Interviewer: What is the target, and where does the binder sit?

Designer: It is the ribosomal silencing factor RsfS from Acidobacteriota. The binder, a nanobody, covers a largely aromatic and aliphatic surface formed by helices, strands and loops. All structures and binding effects here are computed, not measured.

Interviewer: The target sequence is: MCILSHYSTIRSGAILSGADRNQPDTPLWLVAVRAAESKKATEIKVLDLTGVTSFTDCFVVCTGANARQIQAITEEIGLKLKEHGEFPISMEGYNQAEWVLVDYGDFLVHIFSPRSRAYYDLERLWRNARNVEIPAA

The starting nanobody is: QVQLVESGGGLVQVGGSLRLSCVVSGSVFGYSNAGWYRQAPGKRREMVADINSADTIKYAGSVKGRFTISRDNAKKTSYLQMNNVKPEDTGVYYCRLLAFIFYWGQGTQVTVSS

Structure prediction before any mutation:
């Protein structure tokens, strides 16, 4: 399941450390979504790939208007996930900032320019994946 | 394990032709976007040609009209036909496959001699 809160809360005590004691457990993909929102990413979607492949559980997909914003979104996602003890397995495309792909294992983050979003059309490619509702902030 | 293997590189005279091939071996779900990139010594890797899942093709301006990308999805193979090569086409050519992540080949050297 895209929502693996048990998985995320087991890691290195992030929920149990000081200032965060009163926050509910947050799935790591949702941490990434909130980080993207805070940097004004648009067209944010989550695709559930369980039942489609065993490679990863879900895609977090979003759009930045330009290279600078795409890089800022990428950096904020990295910062917020690091606060939860999560580091990327790999990252590609950061310098060109037309399509940044960050592999966190249980989920992948795709940050597109509008042009690249339309060109690669991952939603059509993975149309058998279920859209995950993003909770309101 | 997914592996991409380039072939067809080598020495070619200015104005000549080469055909590069990239064969995907191993299991890959979602093979649908393929690309060719190149890197000259001391330069960044640059896109040469790309074909998306809808068969839309992009070329670098420096190769448009001279290079042609194609693919055979049943054989999981992409091709780069290089015609009328120029000295600035010299470099290591890499194929790239998009599935869940980017997969890269090991590269094949193309050297254009005058």
């Amino acid at each position: 399941m895209c929502i693996l809160s048990h998985y995320s809360t087991i890691r290195s005590g992030a929920i149990l450390s000081g200032a965060d004691r009163n926050q509910p457990d947050t799935p790591l993909w949702l941490v990434a979504v909130r980080a993207a929102e805070s940097k004004k990413a648009t067209e944010i979607k989550v695709l559930d790939l369980t039942g489609v492949t065993s490679f990863t559980d879900c895609f977090v997909v979003c759009t930045g208007a330009n290279a600078r914003q795409i890089q800022a979104i990428t950096e904020e996602i990295g910062l917020k996930l690091k606060e939860h003890g999560e580091f990327p397995i790999s990252m590609e495309g950061y310098n060109q900032a037309e399509w940044v792909l960050v592999d966190y294992g249980d989920f992948l983050v795709h940050i597109f320019s509008p042009r690249s979003r339309a060109y690669y059309d991952l939603e059509r490619l993975w149309r058998n994946a279920r859209n995950v509702e993003i909770p309101a902030a | 394990q997914v592996q991409l293997v380039e072939s067809g590189g080598g020495l070619v005279q200015v104005g000549g032709s080469l055909r590069l091939s990239c064969v995907v071996s191993g299991s890959v779900f979602g093979y649908s976007n393929a690309g060719w990139y190149r890197q000259a010594p001391g330069k960044r890797r640059e896109m040469v040609a790309d074909i998306n899942s809808a068969d839309t093709i992009k070329y670098a301006g420096s190769v448009k009209g001279r290079f042609t990308i194609s693919r055979d999805n049943a054989k999981k193979t992409s091709y780069l036909q290089m015609n009328n090569v120029k000295p600035e086409d010299t470099g290591v050519y890499y194929c790239r496959l998009l599935a869940f992540i980017f997969y890269w080949g090991q590269g094949t050297q193309v050297t254009v001699s005058s």

Numbering is sequential along each chain, not by an antibody scheme. Take the binder changes p.Gly30Asn and p.Phe102Tyr. Gly30 in CDR1 grazes target Leu125 and Trp126, while Phe102 in CDR3 rests against target Glu92, Trp99 and Leu101. Would this mutant be expected to bind less well than the start?

Designer: Yes, it is predicted to bind less well, so the starting design remains the incumbent. No reliable pose emerges. The added hydroxyl may suit that mostly nonpolar patch poorly, but either change could be responsible.

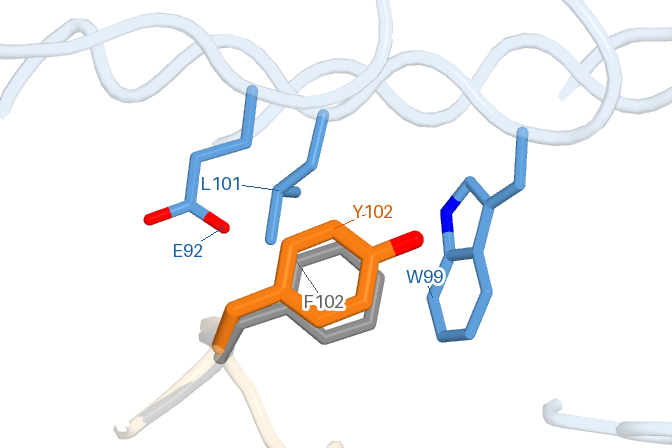
The change p.Phe102Tyr, overlaid on the earlier pose, with the old side chain gray, the new one orange and target Glu92, Trp99 and Leu101 blue. Throughout, dashed lines are the polar contacts of just the one model drawn; the text follows the consensus of the predictions, so the two can differ.

Interviewer: Binder Asn52 in CDR2 lies against target Tyr119 and hydrogen-bonds to it through both backbone and side chain. Estimate whether p.Asn52Met improves, impairs or maintains binding.

Designer: It likely impairs predicted binding, and the incumbent stays. The mutant's placement is uncertain, but methionine lacks the amide that bonds to the target's backbone, a plausible cost.

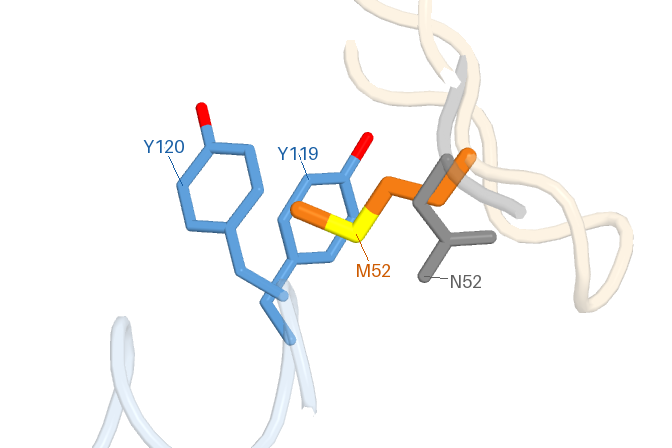
The change p.Asn52Met, overlaid on the earlier pose beside target Tyr119 and Tyr120.

Interviewer: How do p.Ser32Pro and p.Asn52Asp alter recognition? Ser32 in CDR1 brushes target Leu125, and Asn52 holds target Tyr119.

Designer: Predicted recognition worsens, with no dependable pose, and neither is kept. Aspartate has asparagine's shape but cannot donate its side-chain hydrogen bond, although proline might also distort CDR1.

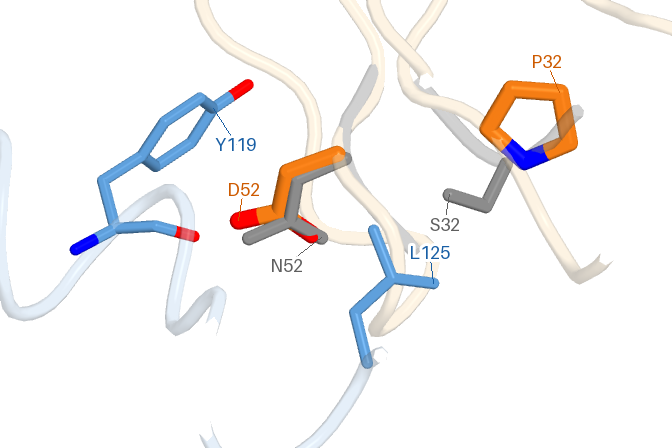
The changes p.Asn52Asp and p.Ser32Pro, overlaid on the earlier pose near target Tyr119 and Leu125.

Interviewer: Comment on whether p.Lys58Leu with p.Leu98Phe favours binding. Lys58 in CDR2 contacts target Tyr119, and Leu98 in CDR3 contacts target Trp99 and Tyr120.

Designer: The pair strongly favours predicted binding, and this mutant becomes the incumbent. Leu58 stays against Tyr119, while Phe98 reaches target Trp99, Leu101, His110, Leu122 and Leu125. Binder Asp50 gains packing and a hydrogen bond with target Tyr120. The larger ring probably fills a hydrophobic hollow, though its contribution cannot be separated from Leu58's.

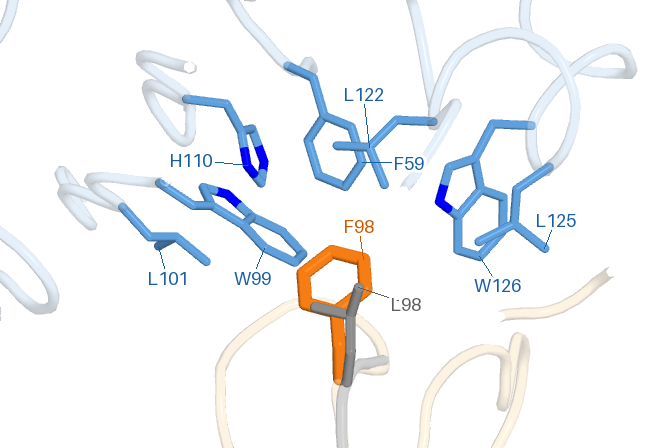
The change p.Leu98Phe among target Trp99, Leu101, His110, Leu122 and Leu125.

Interviewer: Consider p.Asn52Tyr and p.Ile57Pro in CDR2, where Asn52 bonds to target Tyr119 and Ile57 only skims it. Would this mutant be expected to bind less well than the incumbent?

Designer: Yes, it is predicted to bind far less well, and the incumbent stands. There is no trustworthy pose. A bulky ring replacing the amide could disrupt the bonding to Tyr119, but proline's share is unknown.

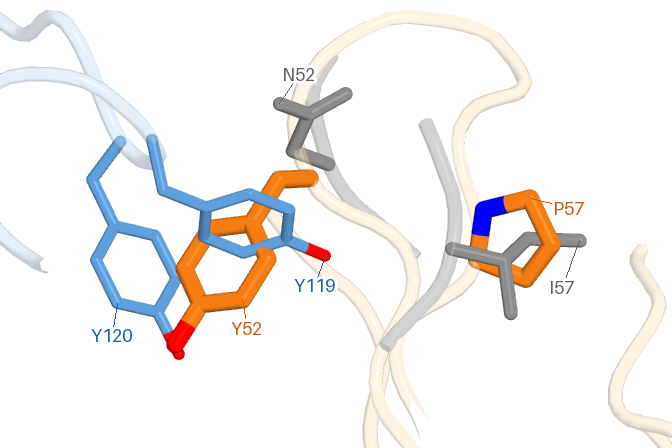
The changes p.Asn52Tyr and p.Ile57Pro, overlaid on the earlier pose by target Tyr119 and Tyr120.

Interviewer: In CDR3, Ala99 grazes target Trp126, and Phe102 meets target Glu92, Trp99 and Leu101. Estimate the effect of p.Ala99Leu with p.Phe102Leu.

Designer: They likely impair modelled binding severely, so both are dropped. The mutant cannot be placed confidently. Leucine may be too large at 99, or a poor substitute for a flat ring at 102.

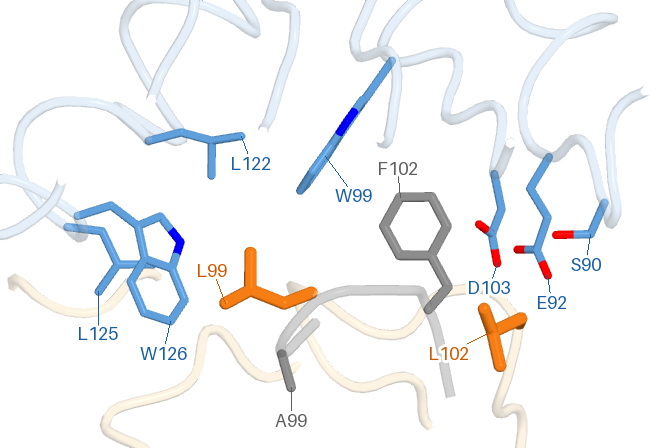
The changes p.Phe102Leu and p.Ala99Leu, overlaid on the earlier pose near target Glu92, Trp99, Leu125 and Trp126.

Interviewer: How do p.Gly30Thr and p.Ile57Lys alter recognition? Binder Gly30 lightly touches target Leu125 and Trp126, as Ile57 does target Tyr119.

Designer: Recognition is predicted to worsen, leaving the incumbent in place. Thr30 settles against Trp126, and Lys57 makes no lasting contact. These contacts do not explain the decline.

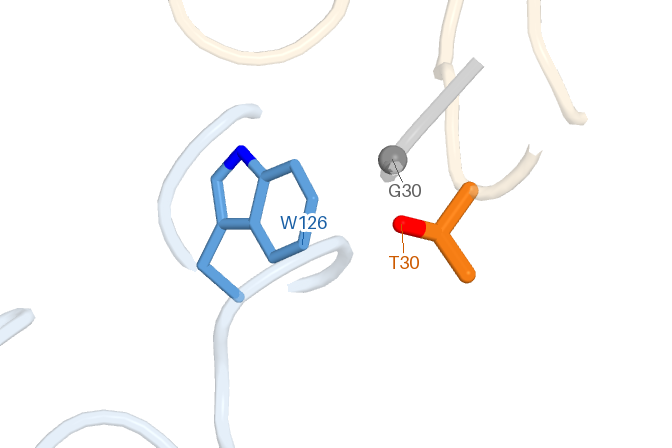
The change p.Gly30Thr beside target Trp126.

Interviewer: Binder Leu58 leans on target Tyr119. Does p.Leu58Val favour or disfavour binding?

Designer: It disfavours computed binding, so leucine stays. Valine still meets Tyr119, but being shorter and branched nearer the backbone, it probably covers the ring less well.

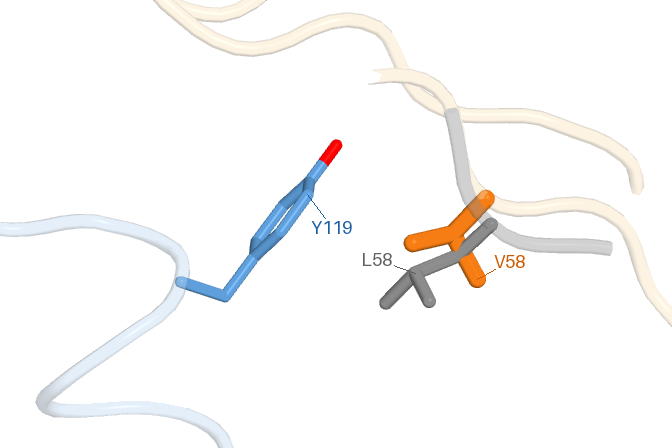
The change p.Leu58Val beside target Tyr119.

Interviewer: Binder Ser32 brushes target Leu125, and Ile101 in CDR3 sits against target Phe55 and Leu108. Would the mutant with p.Ser32Tyr and p.Ile101Thr be expected to bind less well?

Designer: No, comparable binding is predicted, and the incumbent is retained. Tyr32 still only brushes Leu125, while Thr101 keeps Phe55 and loses Leu108. That lost contact may be dispensable.

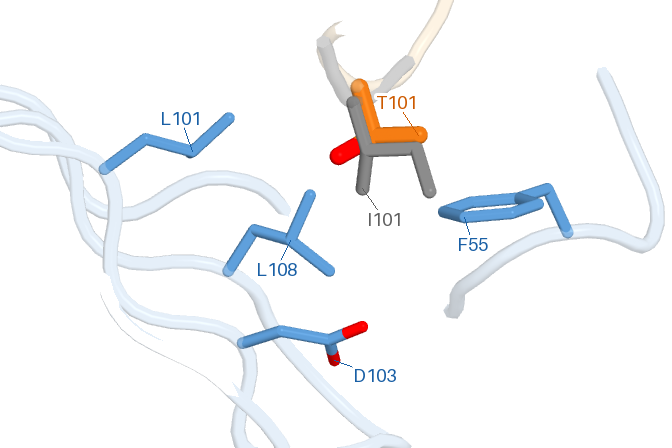
The change p.Ile101Thr near target Phe55, Leu101 and Leu108.

Interviewer: In CDR1, Phe29 contacts target Trp126 and Asn33 contacts target Tyr120. Estimate what p.Phe29Ser with p.Asn33Ile does.

Designer: The pair likely maintains predicted binding and is not adopted. Ser29 has no stable contact, Ile33 touches target Trp99 as well as Tyr120, and binder Asp50 loses a hydrogen bond to target Tyr119. Gains and losses may cancel.

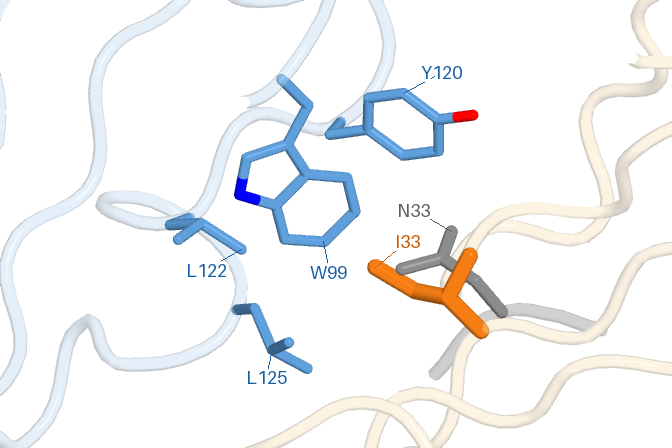
The change p.Asn33Ile among target Trp99, Tyr120, Leu122 and Leu125.

Interviewer: How do p.Asn52Ile and p.Phe102Lys alter recognition? They replace the binder's amide at target Tyr119 and its ring at target Glu92, Trp99 and Leu101.

Designer: Modelled recognition worsens sharply, and neither is kept. No convincing pose supports a pairing of lysine with Glu92. Losing the amide's bonding and the ring's packing could each contribute.

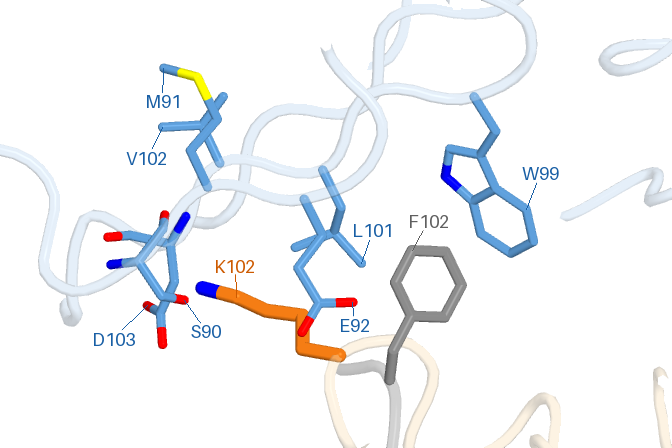
The change p.Phe102Lys, overlaid on the earlier pose near target Glu92, Trp99, Leu101 and Asp103.

Interviewer: Binder Ala99 just reaches target Trp126. Comment on whether p.Ala99Val favours binding.

Designer: It favours predicted binding and joins the incumbent. Valine also only just reaches Trp126, so the contacts offer no explanation. Its branching might steady CDR3.

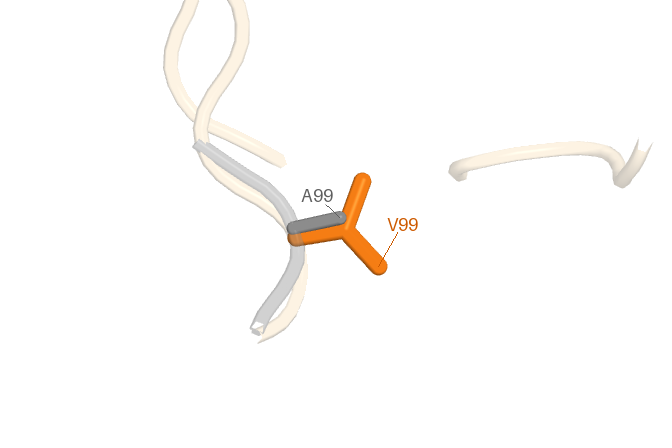
The change p.Ala99Val, with no target residue near enough to draw.

Interviewer: Binder Asn33 rests on target Tyr120, and Ile57 skims target Tyr119. Would the mutant with p.Asn33Ile and p.Ile57Pro be expected to bind less well?

Designer: No, it is predicted to bind better, and both are carried forward. Ile33 meets target Trp99, Tyr120 and Leu125, while Pro57 stays peripheral. The backbones of binder Leu58 and Val99 gain hydrogen bonds to target Tyr119 and Trp126, respectively. Binder Asp50 loses one to Tyr119, and binder Arg96 one to Tyr120. Isoleucine plausibly suits these nonpolar neighbours, and proline may stiffen CDR2, but neither is isolated. Proline's acceptance here points to Tyr52 as the likelier problem in their earlier pairing.

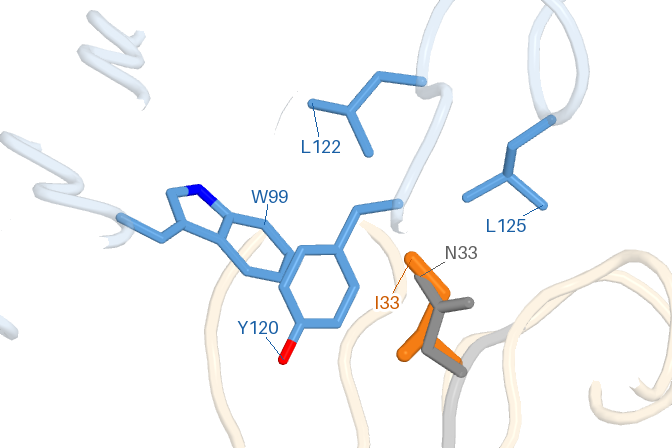
The change p.Asn33Ile beside target Trp99, Tyr120, Leu122 and Leu125.

Interviewer: Estimate the effect of p.Asn52Gln with p.Ile101Tyr. Binder Asn52 still bonds to target Tyr119, and binder Ile101 contacts target Phe55, Leu101 and Leu108.

Designer: They likely impair computed binding greatly, and the incumbent holds. Gln52 bonds to the backbone of target Tyr119 and Tyr120, but the packing and the bond from its own backbone are gone. Tyr101 keeps Phe55 and Leu101 but loses Leu108. Either side chain may be too large for its place.

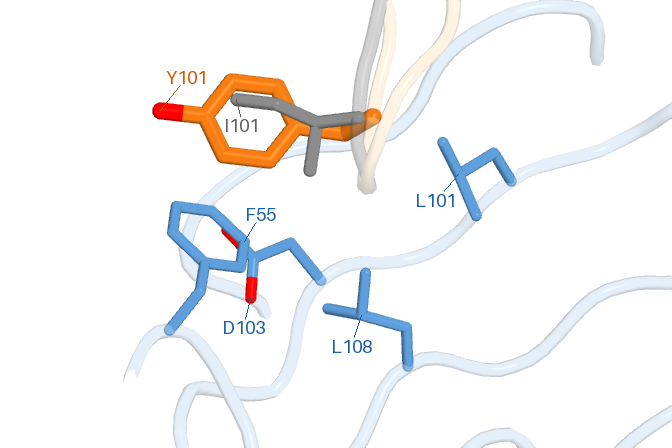
The change p.Ile101Tyr near target Phe55, Leu101 and Leu108.

Interviewer: How do p.Tyr31Ala and p.Ile101Thr alter recognition? Tyr31 in CDR1 grazes target Leu125, and Ile101 lies against target Phe55, Leu101 and Leu108.

Designer: Predicted recognition improves, making this mutant the incumbent. Ala31 nestles against Leu125, Thr101 keeps only Phe55, and binder Phe100 gains target Val52. Smaller side chains may let the loops seat more closely, though the credit cannot be divided.

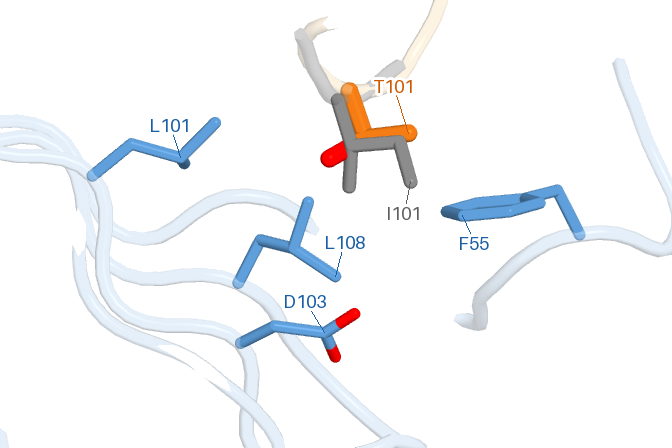
The change p.Ile101Thr beside target Phe55, Leu101 and Leu108.

Interviewer: Binder Phe102 covers target Glu92, Trp99 and Leu101. Does p.Phe102Thr favour or disfavour binding?

Designer: It is expected to disfavour binding, so phenylalanine stays. Thr102 retains only Glu92, and binder Phe100 loses target Phe59. Binder Arg96 gains a salt bridge to Glu92, binder Trp104 now rests against that glutamate, and binder Phe98 reaches target Leu101. Apparently these cannot replace the ring's hydrophobic packing.

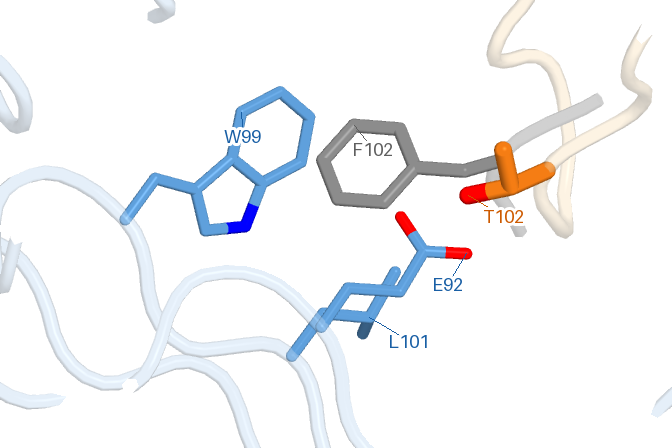
The change p.Phe102Thr near target Glu92, Trp99 and Leu101.

Interviewer: Binder Ile33 contacts target Tyr120 and Leu125, while Phe100 in CDR3 sits among target Val52, Thr53, Phe55, Phe59 and Trp126. Would the mutant with p.Ile33Asp and p.Phe100Ile be expected to bind less well?

Designer: Yes, it is predicted to bind much less well, and both are discarded. Asp33 keeps only Tyr120, and Ile100 loses Val52. A charge among nonpolar residues and a less completely filled pocket are both plausible costs.

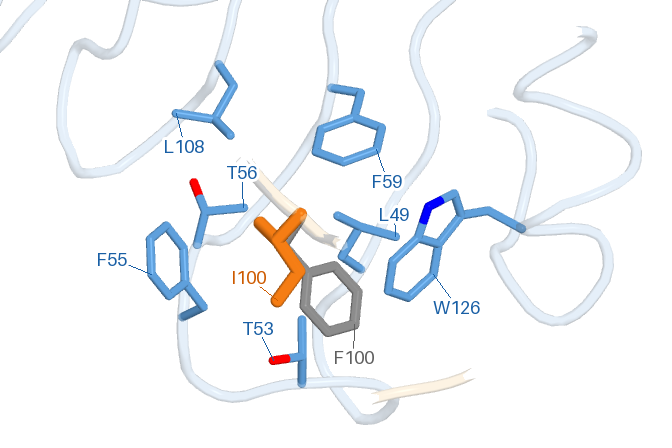
The change p.Phe100Ile among target Thr53, Phe55, Phe59 and Trp126.

Interviewer: Which design comes out best?

Designer: The one carrying p.Tyr31Ala, p.Asn33Ile, p.Ile57Pro, p.Lys58Leu, p.Leu98Phe, p.Ala99Val and p.Ile101Thr. It is predicted to bind far better than the start, with a confidently modelled interface.

Its sequence is: QVQLVESGGGLVQVGGSLRLSCVVSGSVFGASIAGWYRQAPGKRREMVADINSADTPLYAGSVKGRFTISRDNAKKTSYLQMNNVKPEDTGVYYCRLFVFTFYWGQGTQVTVSS

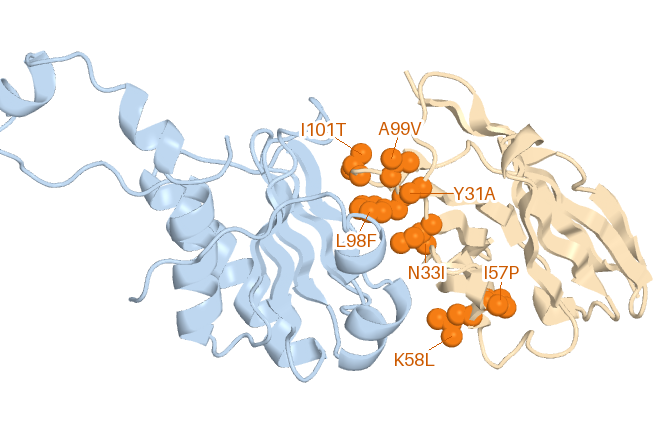
The final complex, with the target pale blue, the binder pale orange and side chains that differ from the start as orange spheres.

Interviewer: What does this target want from a binder?

Designer: The predictions favour an aromatic CDR3 over the hydrophobic surface. Binder Phe98 lies among target Trp99, His110 and Leu122, Phe100 among target Phe55, Phe59 and Trp126, and Phe102 against target Trp99 and Leu101. Of these rings, only Phe102 is supported by a lone change.

They also favour a CDR2 that holds target Tyr119 through backbone hydrogen bonds from Asp50, Asn52, Thr56 and Leu58, with a short amide at 52 and leucine rather than valine at 58. Elsewhere on the binder, valine is preferred to alanine at 99. Hydrophobic Ile33, Pro57 and small residues at 31 and 101 are favoured only as parts of pairs.

The predictions argue against replacing binder Asn52 or Phe102, since every mutant that does so fares worse, even with similar side chains. More tentatively, they argue against a negative charge at 33, losing the ring at 100, or adding one at 101.